The target was an acetyltransferase (GNAT) family protein from Enterobacterales.

Target sequence: MSLLTYTLLAKNHNKKDFNCGVPELNTYLQKYAGQDSRERFTKCYVAVDENNTVAGFYTLSSSAIDISGLPETMTKKLPRYPSVPAALLGRLAVDSEFAGKGIGGSLLVDAILNVSRSTTGIWALHVDAKDQAAKNFYLKYGFVAFQRKPNSLYLPITNTLLKELASFELA

Starting nanobody, numbered sequentially along the chain: QVQLQESGGGLVQPGGSLRLSCAASGSLSNLPIAGWYRQAPGKQRELVAAIYGEGKTNYADSVKGRFTISRDNAKNTVYLQMNSLKPEDTAVYYCTASDLARRLQYWGQGTQVTVSS

The two are predicted to dock like this:
């Protein structure tokens, strides 16, 4: 099993042959991810092997969640704002040559950890699932579907989640 | 709901090796974060190693380069390979894993590792 490093996309990362089977995502990593990061539209994180080959990537950007899409049991505990601050997991992809090794799960955990360490207020991480398989994947990691958009999911950054994550972090 | 059971502890000479195993009673693929803690006599329990998904790992400075955490979801097992063991590694080692969907963290009962000549 290759040892992978999880870090921000940098110029020395080899992305030219990246192929996850979705041409739009391949092109994004190869041509647009660097520019979007320089312009602060997204941050792109990669899993790289010892040769700096990109095995997978995800993107995070700032977002907001309209509280009308949340269940009443949650909204009565929230501040009196019409929306809450969030982070969007906009993209998550794994190279076909690295598929089947659980790298998608590792990328998702890395994203959750990065959001949990944000210096700004982020109430939840949210994502849009393109199909049922993606939805089931996010549900396994604690995401919850929105009431009126069942293929959109969110993960509240709660004290319980932070405590669980902290029990696996070193000072 | 999920039970974790450690095995592979024992008595070993300094410089020796042990491999700890942690068997899960349920599907380990539903426990995306796992780790090993240890507690030496008279000391606080400390994190030794963590594994996130199947690739991202984290190690205490005192064990880096000597210990390796891994997991095998097909066998529902988390491993700790311990090499170049030292007397200060003597402790009860605990396996732990988190079910993020249910916000539950599970713990094993521990296995004793003793490093002495």
């Amino acid at each position: 099993m290759s040892l992978l490093t999880y870090t921000l996309l940098a110029k020395n990362h080899n992305k030219k042959d990246f192929n996850c089977g979705v041409p739009e995502l391949n092109t994004y990593l190869q041509k647009y991810a660097g520019q979007d990061s320089r312009e602060r539209f997204t941050k792109c994180y990669v899993a790289v092997d010892e040769n700096n080959t990109v095995a997978g990537f995800y993107t995070l950007s700032s977002s907001a969640i309209d509280i009308s899409g949340l269940p009443e049991t949650m909204t009565k505990k929230l501040p009196r704002y019409p929306s809450v601050p969030a982070a969007l997991l906009g993209r998550l992809a794994v190279d076909s040559e690295f598929a089947g090794k659980g790298i998608g799960g590792s990328l998702l955990v890395d994203a959750i950890l990065n959001v949990s360490r944000s210096t700004t207020g982020i109430w939840a991480l949210h994502v849009d699932a393109k199909d049922q398989a993606a939805k089931n994947f996010y549900l396994k990691y604690g995401f919850v579907a929105f009431q009126r958009k069942p293929n959109s999911l969110y993960l509240p950054i709660t004290n319980t989640l932070l405590k669980e994550l902290a029990s696996f972090e070193l000072a | 709901q999920v039970q974790l059971q450690e095995s592979g502890g024992g008595l070993v000479q300094p410089g020796g090796s042990l491999r700890l195993s942690c068997a899960a009673s349920g599907s380990l693929s539903n426990l995306p974060i796992a780790g090993w803690y240890r507690q030496a006599p008279g000391k606080q329990r400390e994190l030794v190693a963590a594994i996130y998904g199947e690739g991202k790992t984290n190690y205490a400075d005192s064990v880096k380069g000597r210990f390796t955490i891994s997991r095998d979801n097909a066998k529902n097992t988390v491993y700790l390979q311990m090499n170049s063991l030292k007397p200060e590694d003597t402790a009860v080692y605990y396996c732990t894993a988190s079910d993020l969907a249910r916000r539950l963290q599970y713990w094993g009962q521990g296995t004793q590792v003793t490093v002495s000549s």

All structures and effects on binding described here came from computational prediction, not from laboratory measurement.

The first design changed P to D at position 32 in the binder's CDR1, where proline had rested against target Y141. Taken on its own, the substitution appeared to disfavor predicted binding. D32 kept that contact but added none, so its charge may have been costly to place beside an aromatic ring.

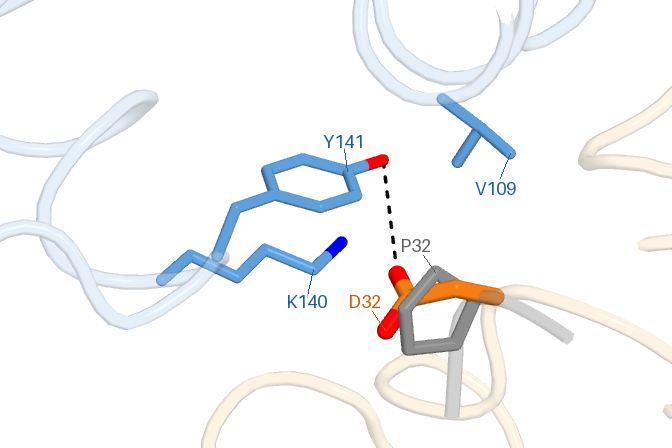
P to D at position 32 near V109, K140 and Y141, with the old side chain in gray, the new one in orange and target residues in blue. Only one of the repeated predictions is pictured each time, with dashes for its possible hydrogen bonds; only those that persist from model to model count as bonds in the text.

The next design combined G to L at position 53 (CDR2) with R to G at position 103 (CDR3). G53 had grazed target S106 and V109, while R103 had packed on T160 and E164. For this variant, predicted affinity declined. Neither new residue made much contact, and the binder's Y52 lost its hydrogen bonds to S106 and F168, though it gained one to E169. Either substitution could have been responsible.

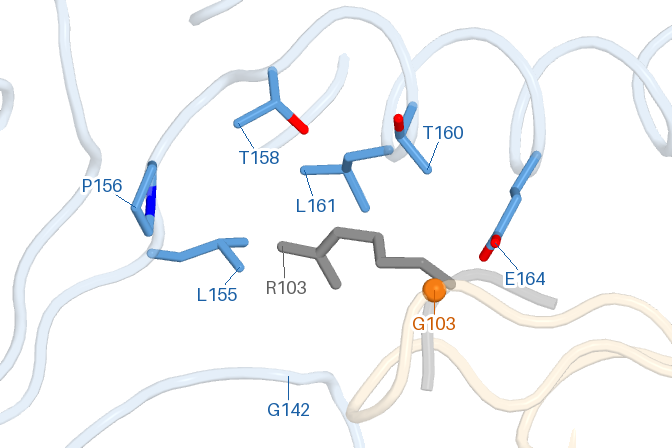
R to G at position 103, with target residues including T160, L161 and E164.

P to N at position 32 again replaced the proline lying against target Y141. If tested, this design was expected to come out ahead of the starting sequence, and it became the current lead. N32 kept Y141 and hydrogen-bonded to the target backbone at K140, while the binder's I33 and A101 gained packing on V109 and K140, respectively. Unlike aspartate, asparagine is neutral and can donate a hydrogen bond, which probably explained the difference.

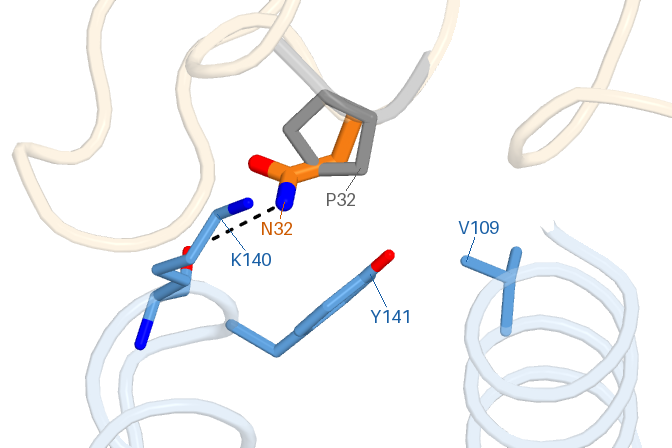
P to N at position 32, with target V109, K140 and Y141.

G to I at position 35 (CDR1) came with K to Y at position 56 (CDR2). G35 had only brushed target F168, whereas K56 had packed on Y6 and formed a salt bridge with D110. Together, the substitutions appeared to strongly disfavor predicted binding. Y56 hydrogen-bonded to D110, but the binder shifted, and its I33 left V109 and F168. The lost charge pair or the added bulk at either position might have been the cause.

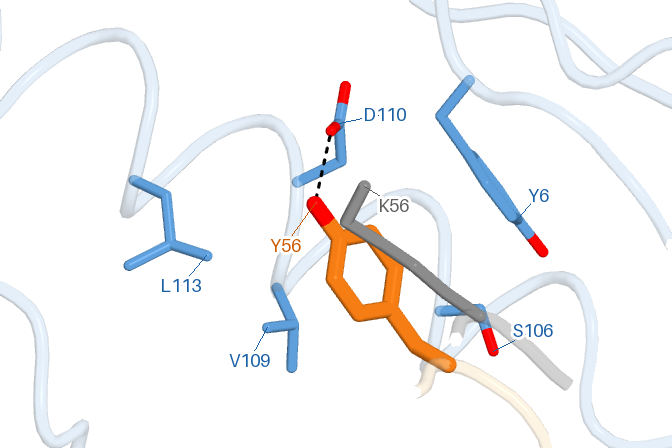
K to Y at position 56, with target Y6, S106, V109, D110 and L113.

In CDR3, S to L at position 98 was paired with R to K at position 102. S98 had hydrogen-bonded to target E164 and packed on it and F168, while R102 had no stable contact. Predicted affinity improved, and the current lead took on both substitutions. L98 packed on the same residues without the hydrogen bond, and K102 still had no lasting partner. Better hydrophobic cover of F168 was a plausible reason, though neither change was tried alone.

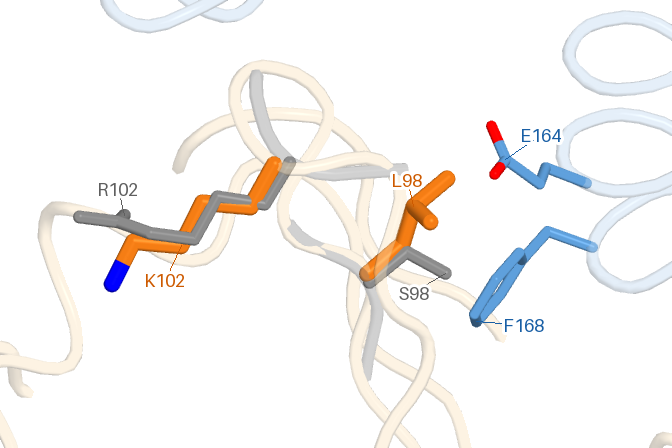
S to L at position 98 and R to K at position 102, with target E164 and F168.

L to F at position 98 enlarged the side chain lying on target E164 and F168. This design was expected to finish far behind the current lead. F98 also reached L165, but the binder lost hydrogen bonds from S29 and N32 to K140 and from G55 to S106. The ring was probably too bulky to fit without disturbing the other loops.

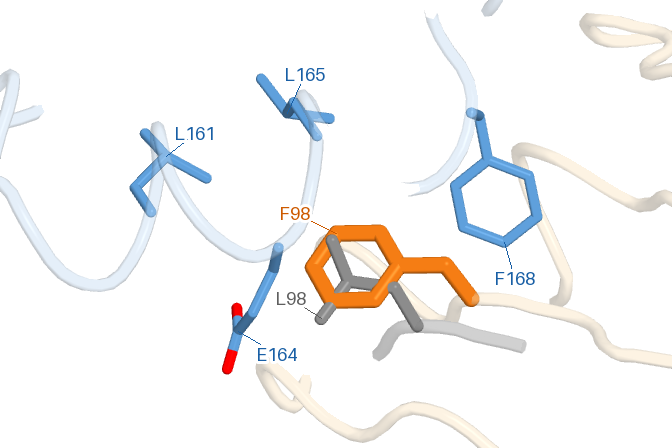
L to F at position 98, with target L161, E164, L165 and F168.

N to V at position 32 replaced the amide that bonded to the target's K140 backbone and lay against Y141. On its own, it appeared to weaken modelled binding. V32 packed on both residues but offered no side-chain hydrogen bond. Proline, aspartate and valine all lacked a donor, which supported that explanation for asparagine's advantage.

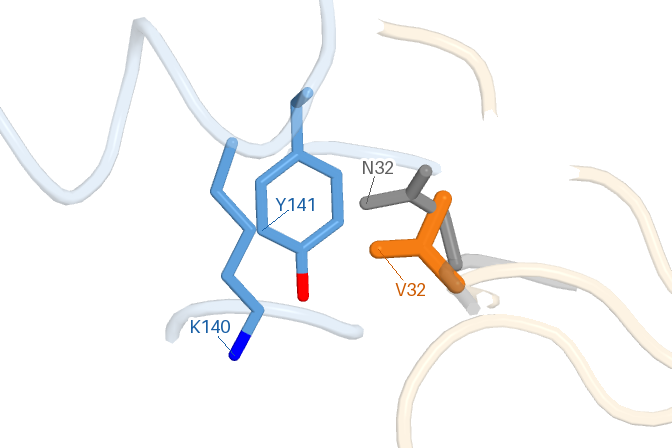
N to V at position 32, with target K140 and Y141.

Y to F at position 59 removed a hydroxyl from a CDR2 residue in faint contact with target L170. Computed affinity held steady, and the lead kept Y59. F59 was just as peripheral, suggesting that the hydroxyl contributed little.

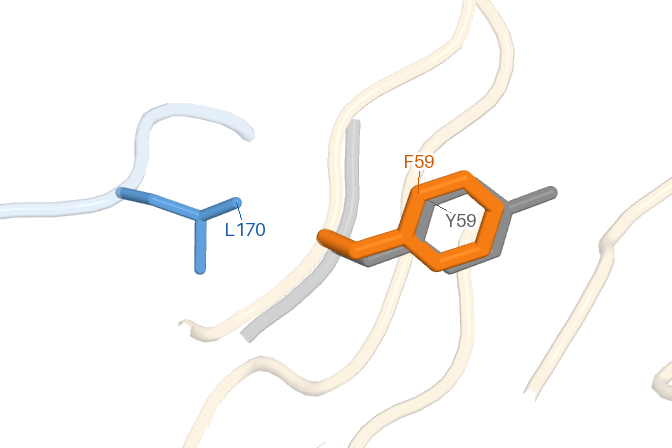
Y to F at position 59, with target L170.

Another design joined G to L at position 53 with K to R at position 56. G53 had skimmed target G105, S106 and V109, and K56 had contacted Y6, S106 and D110. The pair was predicted to fall well behind the current lead. R56 formed its salt bridge with E169 instead of D110, L53 grazed K140, and the binder's Y52 again lost its bond to S106. Leucine may have displaced CDR2, although arginine's share could not be separated.

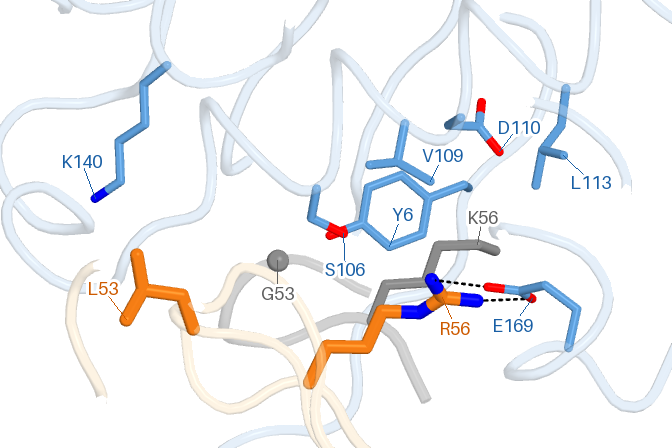
K to R at position 56 and G to L at position 53, with target residues including S106, D110, K140 and E169.

G to D at position 53 changed only the glycine beside target G105, S106 and V109. By itself, it appeared to disfavor modelled binding by a large margin. D53 gained a salt bridge with K140, but the binder's Y52 lost S106 and L113, and I33 lost V109. Every design replacing G53 broke the Y52 backbone bond to S106, suggesting that the loop needed glycine's small size or flexibility to sit against this helix.

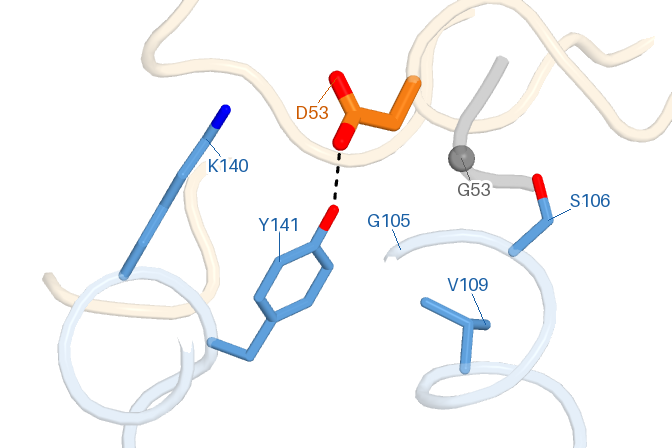
G to D at position 53, with target G105, S106, V109, K140 and Y141.

N to D at position 30 (CDR1) accompanied A to T at position 101 (CDR3). N30 had hardly met target K140, while A101 had packed against it. Predicted affinity declined sharply. D30 remained marginal, T101 hydrogen-bonded to the backbone of L139 and K140, and the binder's Y52 lost its packing on F168. That loss may have mattered, but the contacts did not clearly explain so large a drop.

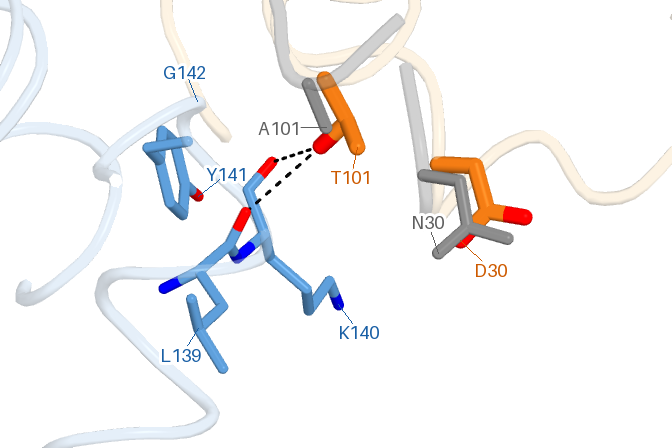
A to T at position 101 and N to D at position 30, with target L139, K140, Y141 and G142.

G to V at position 55 added a side chain to a CDR2 residue whose backbone bonded to target S106. If tested, this design was expected to outperform the current lead, which it replaced. V55 kept the bond and packed on M1 and I103. Covering these hydrophobic target residues apparently outweighed the loss of binder contacts from S29 and A101 to K140 and from R103 to E164.

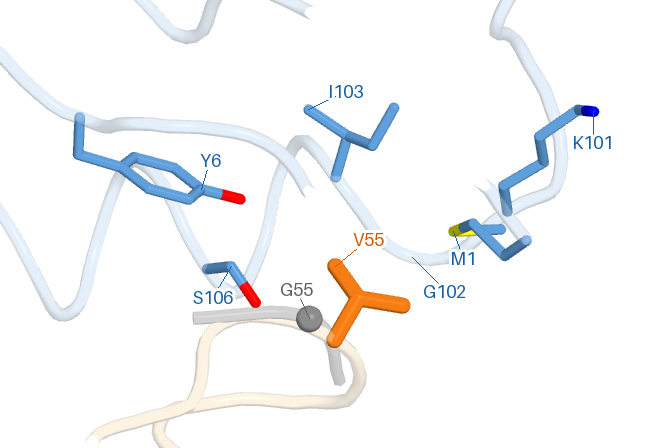
G to V at position 55, with target residues including M1, I103 and S106.

N to D at position 32 was combined with A to D at position 50 (CDR2). N32 had engaged target K140 and Y141, and A50 had lightly touched F168. Together, they appeared to be highly unfavorable for predicted binding. The model could not place the binder reliably, so no new contacts could be read. Losing the amide donor and putting a charge near F168 were both plausible causes.

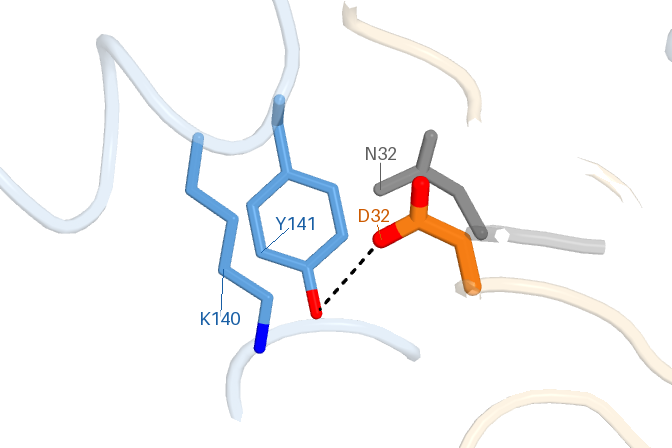
N to D at position 32, with target K140 and Y141.

E to G at position 54 removed a CDR2 side chain from a residue that packed on target G102 and bonded through its backbone to S106. Modelled affinity was about unchanged, and E54 stayed. G54 lost the packing but kept the bond, suggesting that the main chain did the useful work here.

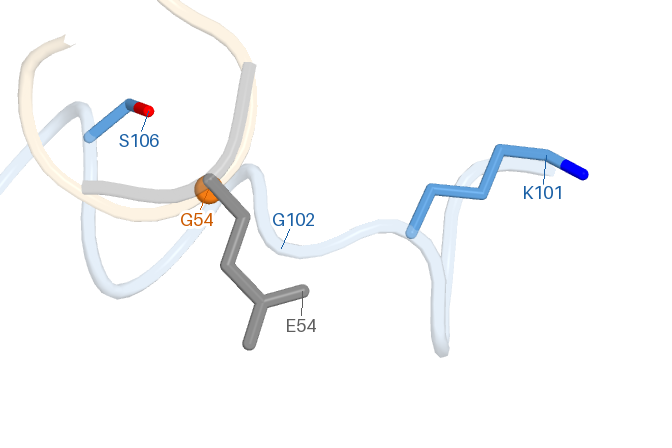
E to G at position 54, with target K101, G102 and S106.

Y to E at position 52 (CDR2) was paired with L to A at position 100 (CDR3). Y52 had packed on target V109, L113 and F168 and hydrogen-bonded to S106 and F168, while L100 had rested on Y141. This design was expected to trail the current lead by a wide margin. E52 made hydrogen bonds to S106 and Y141 but lost L113 and F168, and A100 still touched Y141. Swapping a ring for a charge on a hydrophobic patch was the likelier cause, though the smaller alanine may have contributed.

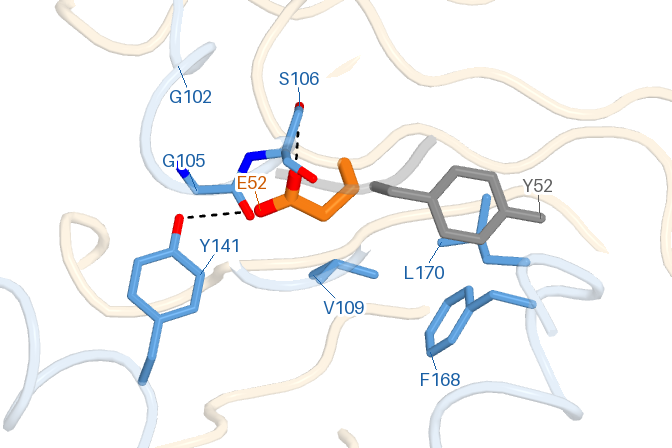
Y to E at position 52, with target residues including S106, V109, Y141 and F168.

R to K at position 103 replaced an arginine that by then hydrogen-bonded to target T158 and packed on L161. Taken alone, it appeared to be neutral for predicted binding, and R103 was retained. K103 merely grazed G142 and E164, so the arginine's contacts were probably dispensable.

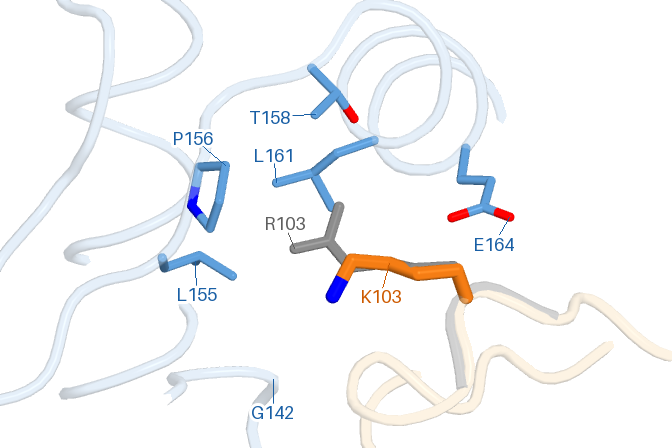
R to K at position 103, with target residues including G142, T158, L161 and E164.

The best design overall carried N32, V55, L98 and K102. It was predicted to bind far better than the starting nanobody, with a confidently modelled interface.

Final sequence: QVQLQESGGGLVQPGGSLRLSCAASGSLSNLNIAGWYRQAPGKQRELVAAIYGEVKTNYADSVKGRFTISRDNAKNTVYLQMNSLKPEDTAVYYCTALDLAKRLQYWGQGTQVTVSS

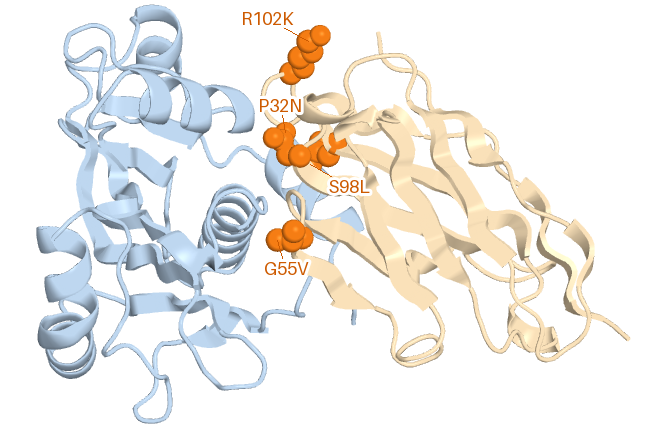
The final complex, with the target in pale blue, the binder in pale orange and side chains that differ from the start as orange spheres.

The predictions favored hydrophobic cover for target F168 and nearby V109 and L113, led by an aromatic Y52 and supported by I33, L47 and L98. Along the target's S106 helix, they favored backbone hydrogen bonds from CDR2, glycine at binder position 53, a compact hydrophobic residue at 55 for M1 and I103, and lysine at 56 for D110. At position 32, they favored a neutral donor for the target's K140 backbone. The binder's Y37 and Q105 bonded to S167 but were never varied, while positions 54, 59 and 103 tolerated the single substitutions tried.

The predictions argued against a ring at binder position 98, a side chain at 53 and, less cleanly, acidic residues near the target's aromatic rings. New salt bridges and hydrogen bonds did not appear to pay when they came at the expense of the binder's seating on S106 and F168.